Biochemist: How does a small helical binder grip a site where exposed hydrophobic side chains sit among charged ones, much of it in loops? The target is a Bacteroidota FeS assembly SUF system protein.

Target sequence: METDEDALAEVVIDKIKLVYDPEIPLNVYDLGLIYRVDINNYDVAITMTLTNPACPSGSEIAGAVKRVIEDIPGVRSTTVRVTFDPPYSPEMMSDAARLELGLL

Starting binder: NFNLSGYSPSERRLFRGMARFIRAFARKLKKEGLSREERREELKKLLRILIRLYGRLPPEAIEEMARELFKEEGVIQ

Structure prediction before any mutation:
Amino acid sequence: METDEDALAEVVIDKIKLVYDPEIPLNVYDLGLIYRVDINNYDVAITMTLTNPACPSGSEIAGAVKRVIEDIPGVRSTTVRVTFDPPYSPEMMSDAARLELGLL
Amino acid sequence: NFNLSGYSPSERRLFRGMARFIRAFARKLKKEGLSREERREELKKLLRILIRLYGRLPPEAIEEMARELFKEEGVIQ
């Protein structure tokens, strides 16, 4: 039987996959923007990045990630931190993401 | 050939990865039997993605590399 935290992590990731980049037709998880998902007693902390520091839609993307996780029943708090260390690299995309963009 | 002197080692690594993406995309387009105009339109779509995805690189350099590699692959003139 999975732990409650393992089950919540799966739901959190599924919710993050609903958030898309406004210019690239790919969700932010498959794009490789999510560096860390920390779950501690139903408090969720996300560490993520953007494709560049000057991204004009950055706060909108981070806000959408926070919002989809807050809607999960039982989540007590959600924090989303944006970092550029390490800076984003397109190598962080999954093979599925590359296939979706027609790069494989 | 695209001149990478003057870029940092990390920037040169990004350009090399981007070059692999562009070549793969160009080779896929050659197999699709597209008209000259359709291939130019696909290049424009690719450039919008690359400029956002490789946002640390200058857009002008991204465009130059994409056009040169499309020419090398025989996709544009």

Structural biologist: It has to cover the greasy surface without stranding charges. Every structure and binding effect here is computed, with nothing measured. Initially, the binder's first helix puts Phe21 on target Leu103, its second puts Arg52 against target Asp21 and Leu53 in a hydrophobic patch, and the following loop reaches target Pro87 and Pro90.

Biochemist: Each candidate mutates the best design so far and is compared with it. Does lysine 28 to glutamate with glycine 55 to valine retain less affinity?

Structural biologist: Yes, less is predicted, with no reliable binding arrangement. Lys28 in the first helix and Gly55 in the loop only graze the target beforehand, so contacts explain little.

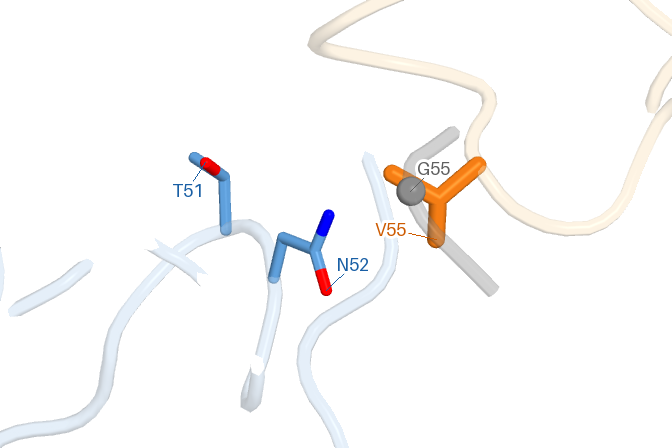
Glycine 55 to valine near target Thr51 and Asn52, with the old side chain gray, the new orange and target residues blue. Only one of the repeated predictions is pictured each time, with dashes for its possible hydrogen bonds; the description keeps to bonds found in a majority of the models.

Biochemist: Gain, loss or no change from phenylalanine 21 to tyrosine with alanine 24 to valine?

Structural biologist: A large predicted gain, so both carry forward. Tyr21 keeps target Leu103 and adds packing and a hydrogen bond with target Arg98, plausibly through its hydroxyl. Where alanine only brushes target Leu103, the bulkier Val24 rests on it and Leu104. Binder Lys28 also hydrogen-bonds to Leu104's backbone. The credit can't be divided.

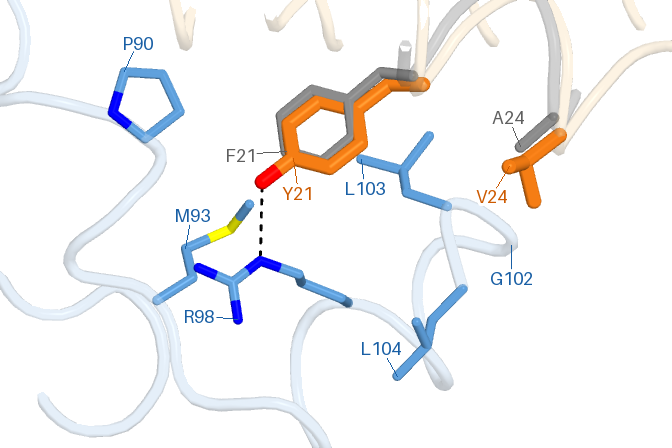
Phenylalanine 21 to tyrosine and alanine 24 to valine near target Arg98, Leu103 and Leu104.

Biochemist: Tighter or looser with isoleucine 49, leucine 53 and arginine 56 all to methionine?

Structural biologist: Much looser, by prediction, with no dependable placement. In the second helix, Ile49 ordinarily meets target Pro25 and Leu101, and Leu53 meets target Ile24 and Met93; Arg56 is peripheral. Flexible methionines may fit less snugly than branched side chains.

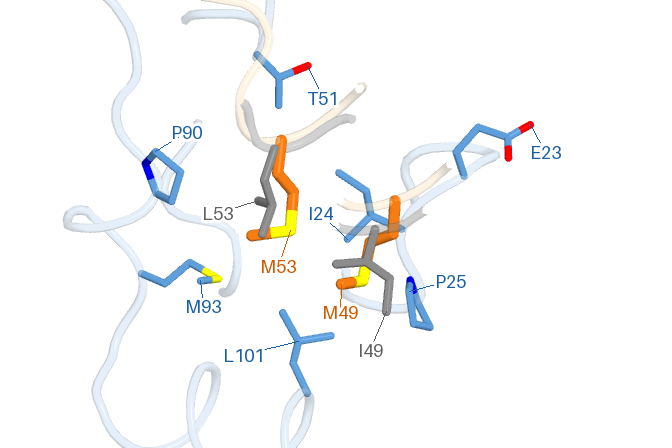
Leucine 53 and isoleucine 49 to methionine near target Ile24, Met93 and Leu101.

Biochemist: Does phenylalanine 25 to methionine with isoleucine 49 to valine reduce affinity?

Structural biologist: Yes, sharply, in the model. Position 25, in the first helix, keeps target Gly102 but loses Leu103. Val49 trades target Pro25 and Leu101 for Ile24, and binder Val24 loses both its leucine partners. The smaller side chains seem to underfill the interface.

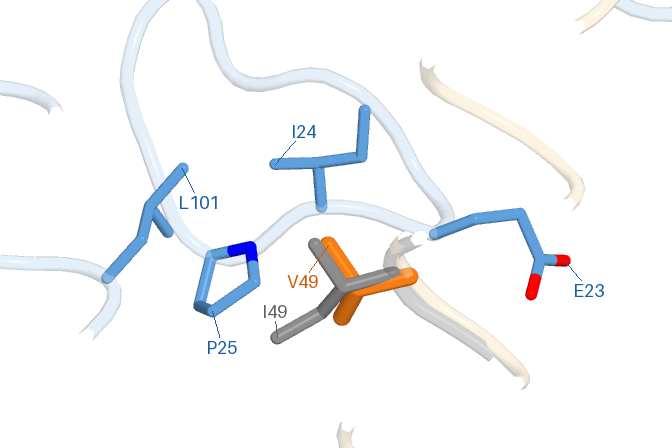
Isoleucine 49 to valine near target Ile24, Pro25 and Leu101.

Biochemist: True or false: valine 24 to alanine with glycine 55 to proline binds less tightly.

Structural biologist: True, the prediction is far weaker and the placement uncertain. Alanine offers target Leu103 and Leu104 less surface, while proline may distort a backbone that, with glycine, hydrogen-bonds to target Asn52.

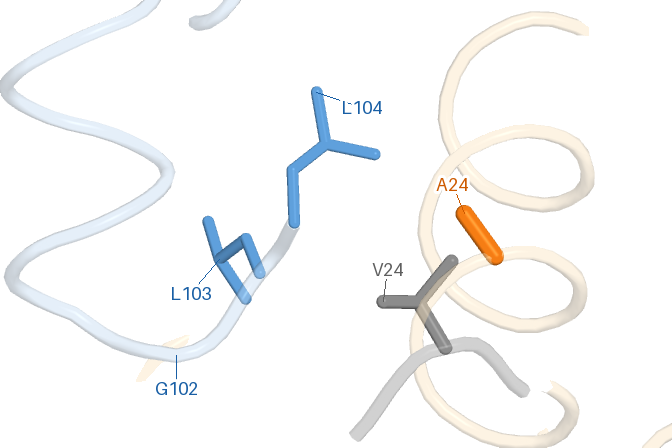
Valine 24 to alanine near target Leu103 and Leu104.

Biochemist: Is less affinity retained with valine 24 to phenylalanine, phenylalanine 25 to methionine and leucine 53 to alanine?

Structural biologist: Far less is predicted, with no convincing complex. Phe24 might crowd the target's terminal leucines, Met25 lacks the ring that lies on Leu103, and Ala53 probably leaves a gap beside target Ile24 and Met93.

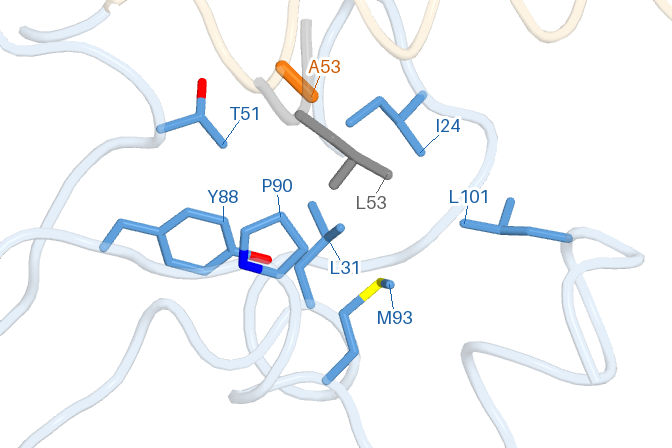
Leucine 53 to alanine, overlaid on the earlier pose, near target Ile24 and Met93.

Biochemist: Gain or loss from arginine 52 to tyrosine with arginine 56 to proline?

Structural biologist: A large computed loss, without a trustworthy arrangement. Replacing Arg52 forfeits its salt bridge to target Asp21 and hydrogen bond to target Ser57. Arg56 only skims target Pro87 and Tyr88, but proline could constrain the loop. Either might be responsible.

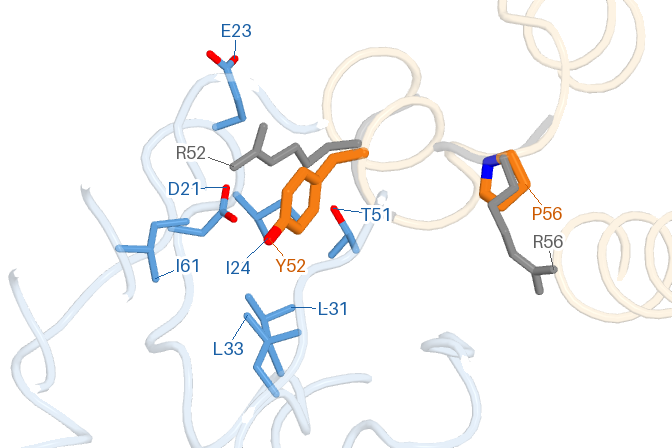
Arginine 52 to tyrosine and arginine 56 to proline, overlaid on the earlier pose, near target Asp21 and Thr51.

Biochemist: Tighter or looser with leucine 53 to valine, tyrosine 54 to arginine and arginine 56 to leucine?

Structural biologist: Much looser in the model, and the binder shifts. Val53 leaves target Ile24 for Thr51, Tyr88 and Pro90, keeping Met93. Arg54 swaps target Pro90 for Asn52, and Leu56 settles on target Pro53 and Pro87. Meanwhile Tyr21 loses target Arg98 and Val24 loses Leu103, so new loop contacts apparently come at the first helix's expense.

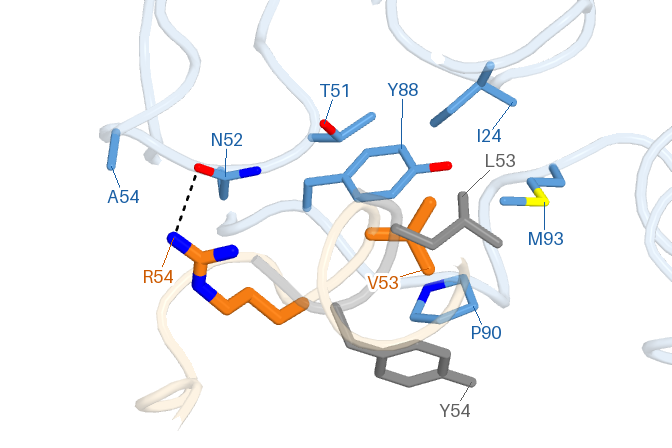
Leucine 53 to valine and tyrosine 54 to arginine near target Ile24, Asn52 and Pro90.

Biochemist: Do asparagine 3 to aspartate, arginine 52 to tyrosine and tyrosine 54 to phenylalanine reduce affinity?

Structural biologist: No, they raise predicted affinity, and all three are kept. Tyr52 replaces the salt bridge to target Asp21 with a hydrogen bond and lies against target Glu23, Ile24 and Thr51. Phe54 still covers target Pro90, and position 3 makes no lasting contact either way. That suggests Pro56 was the trouble when Tyr52 appeared earlier.

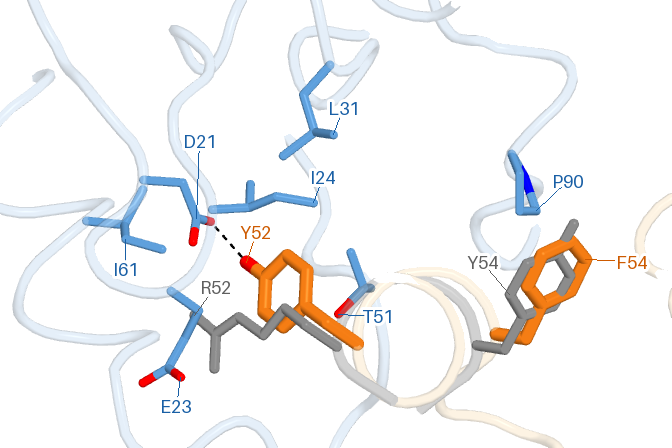
Arginine 52 to tyrosine and tyrosine 54 to phenylalanine near target Asp21, Ile24 and Pro90.

Biochemist: True or false: phenylalanine 25 to tyrosine, tyrosine 52 to arginine and alanine 61 to glutamate together weaken binding.

Structural biologist: True, greatly, as modelled, and no clear placement emerges. Position 52 gives up its ring, and a hydroxyl at 25 may sit poorly by target Gly102. Ala61, in the third helix, has no persistent target contact to lose.

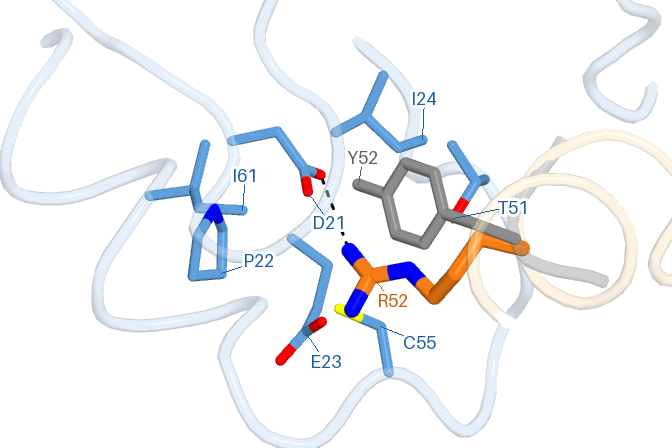
Tyrosine 52 to arginine near target Asp21, Ile24 and Thr51.

Biochemist: Is less affinity retained with arginine 13 to lysine, tyrosine 21 to aspartate and glycine 55 to alanine?

Structural biologist: No, more is predicted, making this the best design so far. In the first helix, Lys13 forms a salt bridge with target Glu91, which arginine hardly reaches. Binder Asp21 turns the hydrogen bond with target Arg98 into a salt bridge, losing Met93 but keeping Leu103. Ala55 nestles against target Asn52. Charge pairing plausibly helps, though no mutation is isolated.

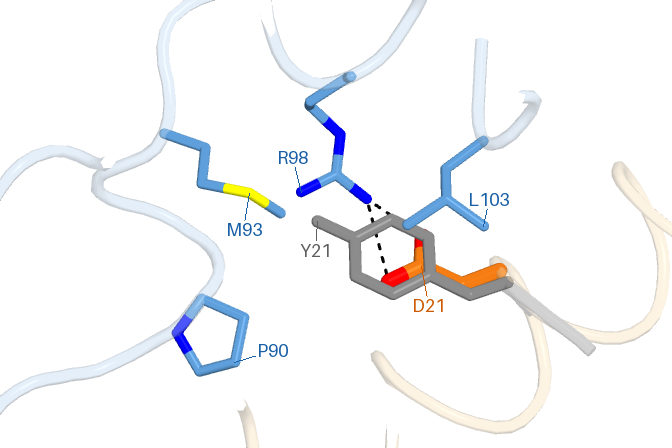
Tyrosine 21 to aspartate near target Arg98 and Leu103.

Biochemist: Gain or loss from lysine 13 to arginine, valine 24 to alanine and tyrosine 52 to arginine?

Structural biologist: A large predicted loss, which the local contacts don't readily explain. Arg13 still pairs with target Glu91, Ala24 still meets both leucines, and Arg52 regains its salt bridge. Elsewhere, Ile49 loses target Leu101 and Leu53 trades target Pro90 for Tyr88, hinting at a poorer overall fit.

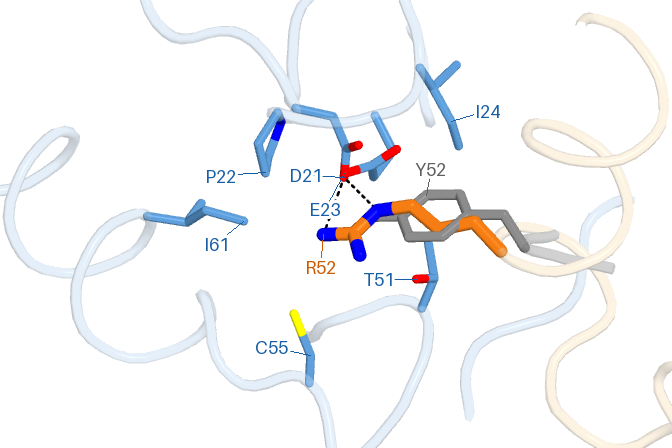
Tyrosine 52 to arginine near target Asp21, Glu23 and Ile24.

Biochemist: Tighter or looser with valine 24 to aspartate, phenylalanine 54 to leucine and arginine 56 to glutamate?

Structural biologist: Far looser is expected, with no credible complex. Aspartate would bring charge against target Leu103 and Leu104, probably at a desolvation cost. The other mutations replace the side chains resting on target Pro90 and Pro87.

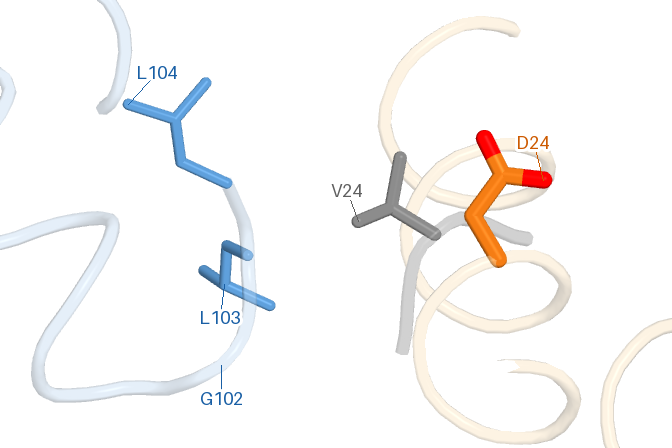
Valine 24 to aspartate, overlaid on the earlier pose, near target Leu103 and Leu104.

Biochemist: Do leucine 14 to phenylalanine, aspartate 21 to glutamate and isoleucine 49 to phenylalanine reduce affinity?

Structural biologist: Yes, heavily, in a prediction that leaves the placement unresolved. Leu14 in the first helix only skirts target Ser89 and Pro90, while Ile49 sits on target Leu101; rings might crowd either spot. Glutamate keeps the charge for target Arg98 but changes the reach.

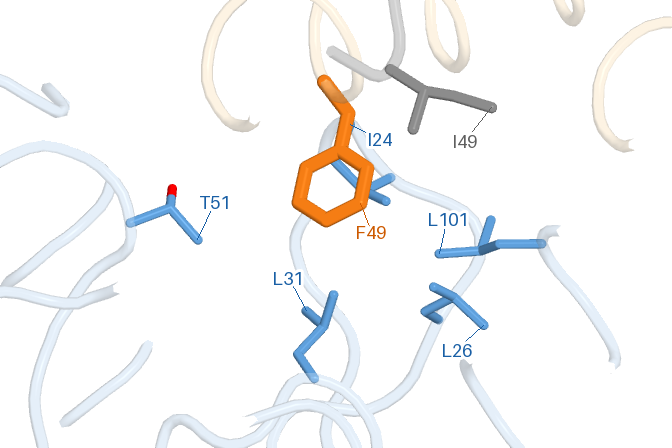
Isoleucine 49 to phenylalanine near target Ile24 and Leu101.

Biochemist: True or false: leucine 46 to alanine with leucine 53 to lysine binds less tightly.

Structural biologist: True, by a wide computed margin, with no firm arrangement. Leu46 in the second helix scarcely meets target Leu103. The likelier problem is lysine's charge among target Ile24, Pro90 and Met93.

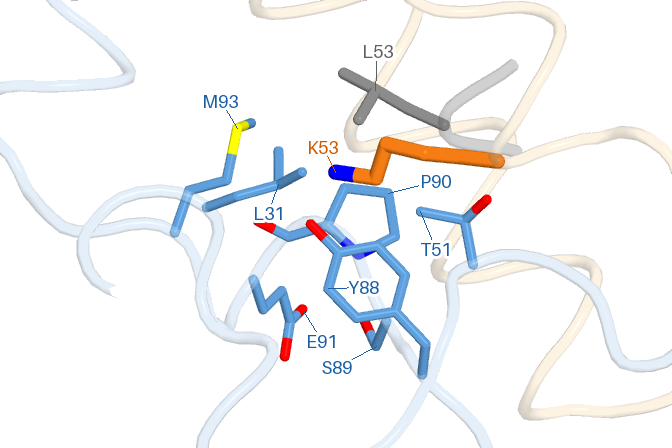
Leucine 53 to lysine, overlaid on the earlier pose, near target Pro90 and Met93.

Biochemist: Is less affinity retained with aspartate 21 to methionine, leucine 53 to tyrosine and alanine 55 to glutamine?

Structural biologist: Much less is predicted, and the placement is doubtful. Methionine cannot form the salt bridge with target Arg98, while tyrosine may overfill leucine's niche and glutamine may crowd target Asn52.

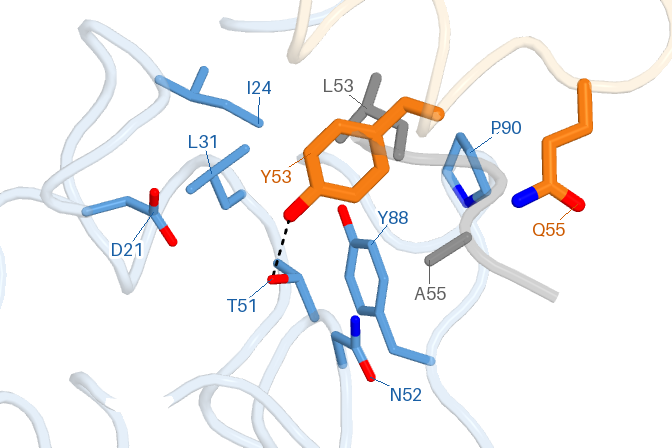
Leucine 53 to tyrosine and alanine 55 to glutamine near target Ile24, Asn52 and Pro90.

Biochemist: Which design comes out best overall?

Structural biologist: The one carrying Asp3, Lys13, Asp21, Val24, Tyr52, Phe54 and Ala55. It has a confidently modelled interface and far stronger predicted binding than the start.

Final binder: NFDLSGYSPSERKLFRGMARDIRVFARKLKKEGLSREERREELKKLLRILIYLFARLPPEAIEEMARELFKEEGVIQ

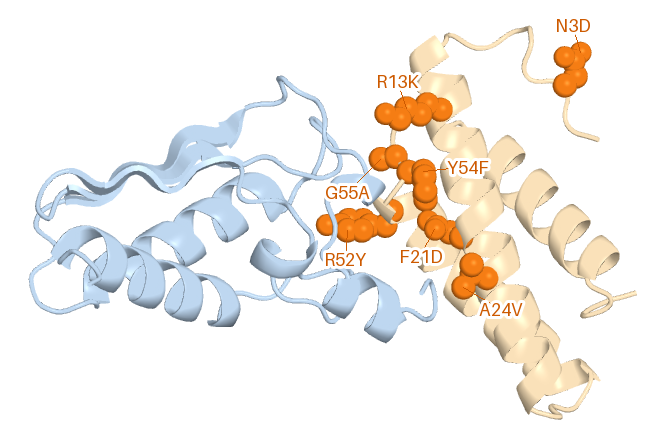
The final complex, target pale blue and binder pale orange, with side chains that differ from the start as orange spheres.

Biochemist: What does this target want from a binder?

Structural biologist: The predictions favor closely fitted hydrophobic contacts with polar partners alongside. On the first helix, that means Val24 and Phe25 over the target's Gly102 to Leu104 tail, Lys28 bonding to its backbone, and Lys13 and Asp21 pairing with target Glu91 and Arg98. On the second, it means branched Ile49 on target Leu101, Leu53 among target Ile24, Pro90 and Met93, and aromatic Tyr52 hydrogen-bonding to target Asp21. The loop suits a ring at 54 and a small residue at 55.

They disfavor charge at 24 or 53, resizing 49 or 53, and proline at 55 or 56. Since mutations always come in groups, each preference remains an inference.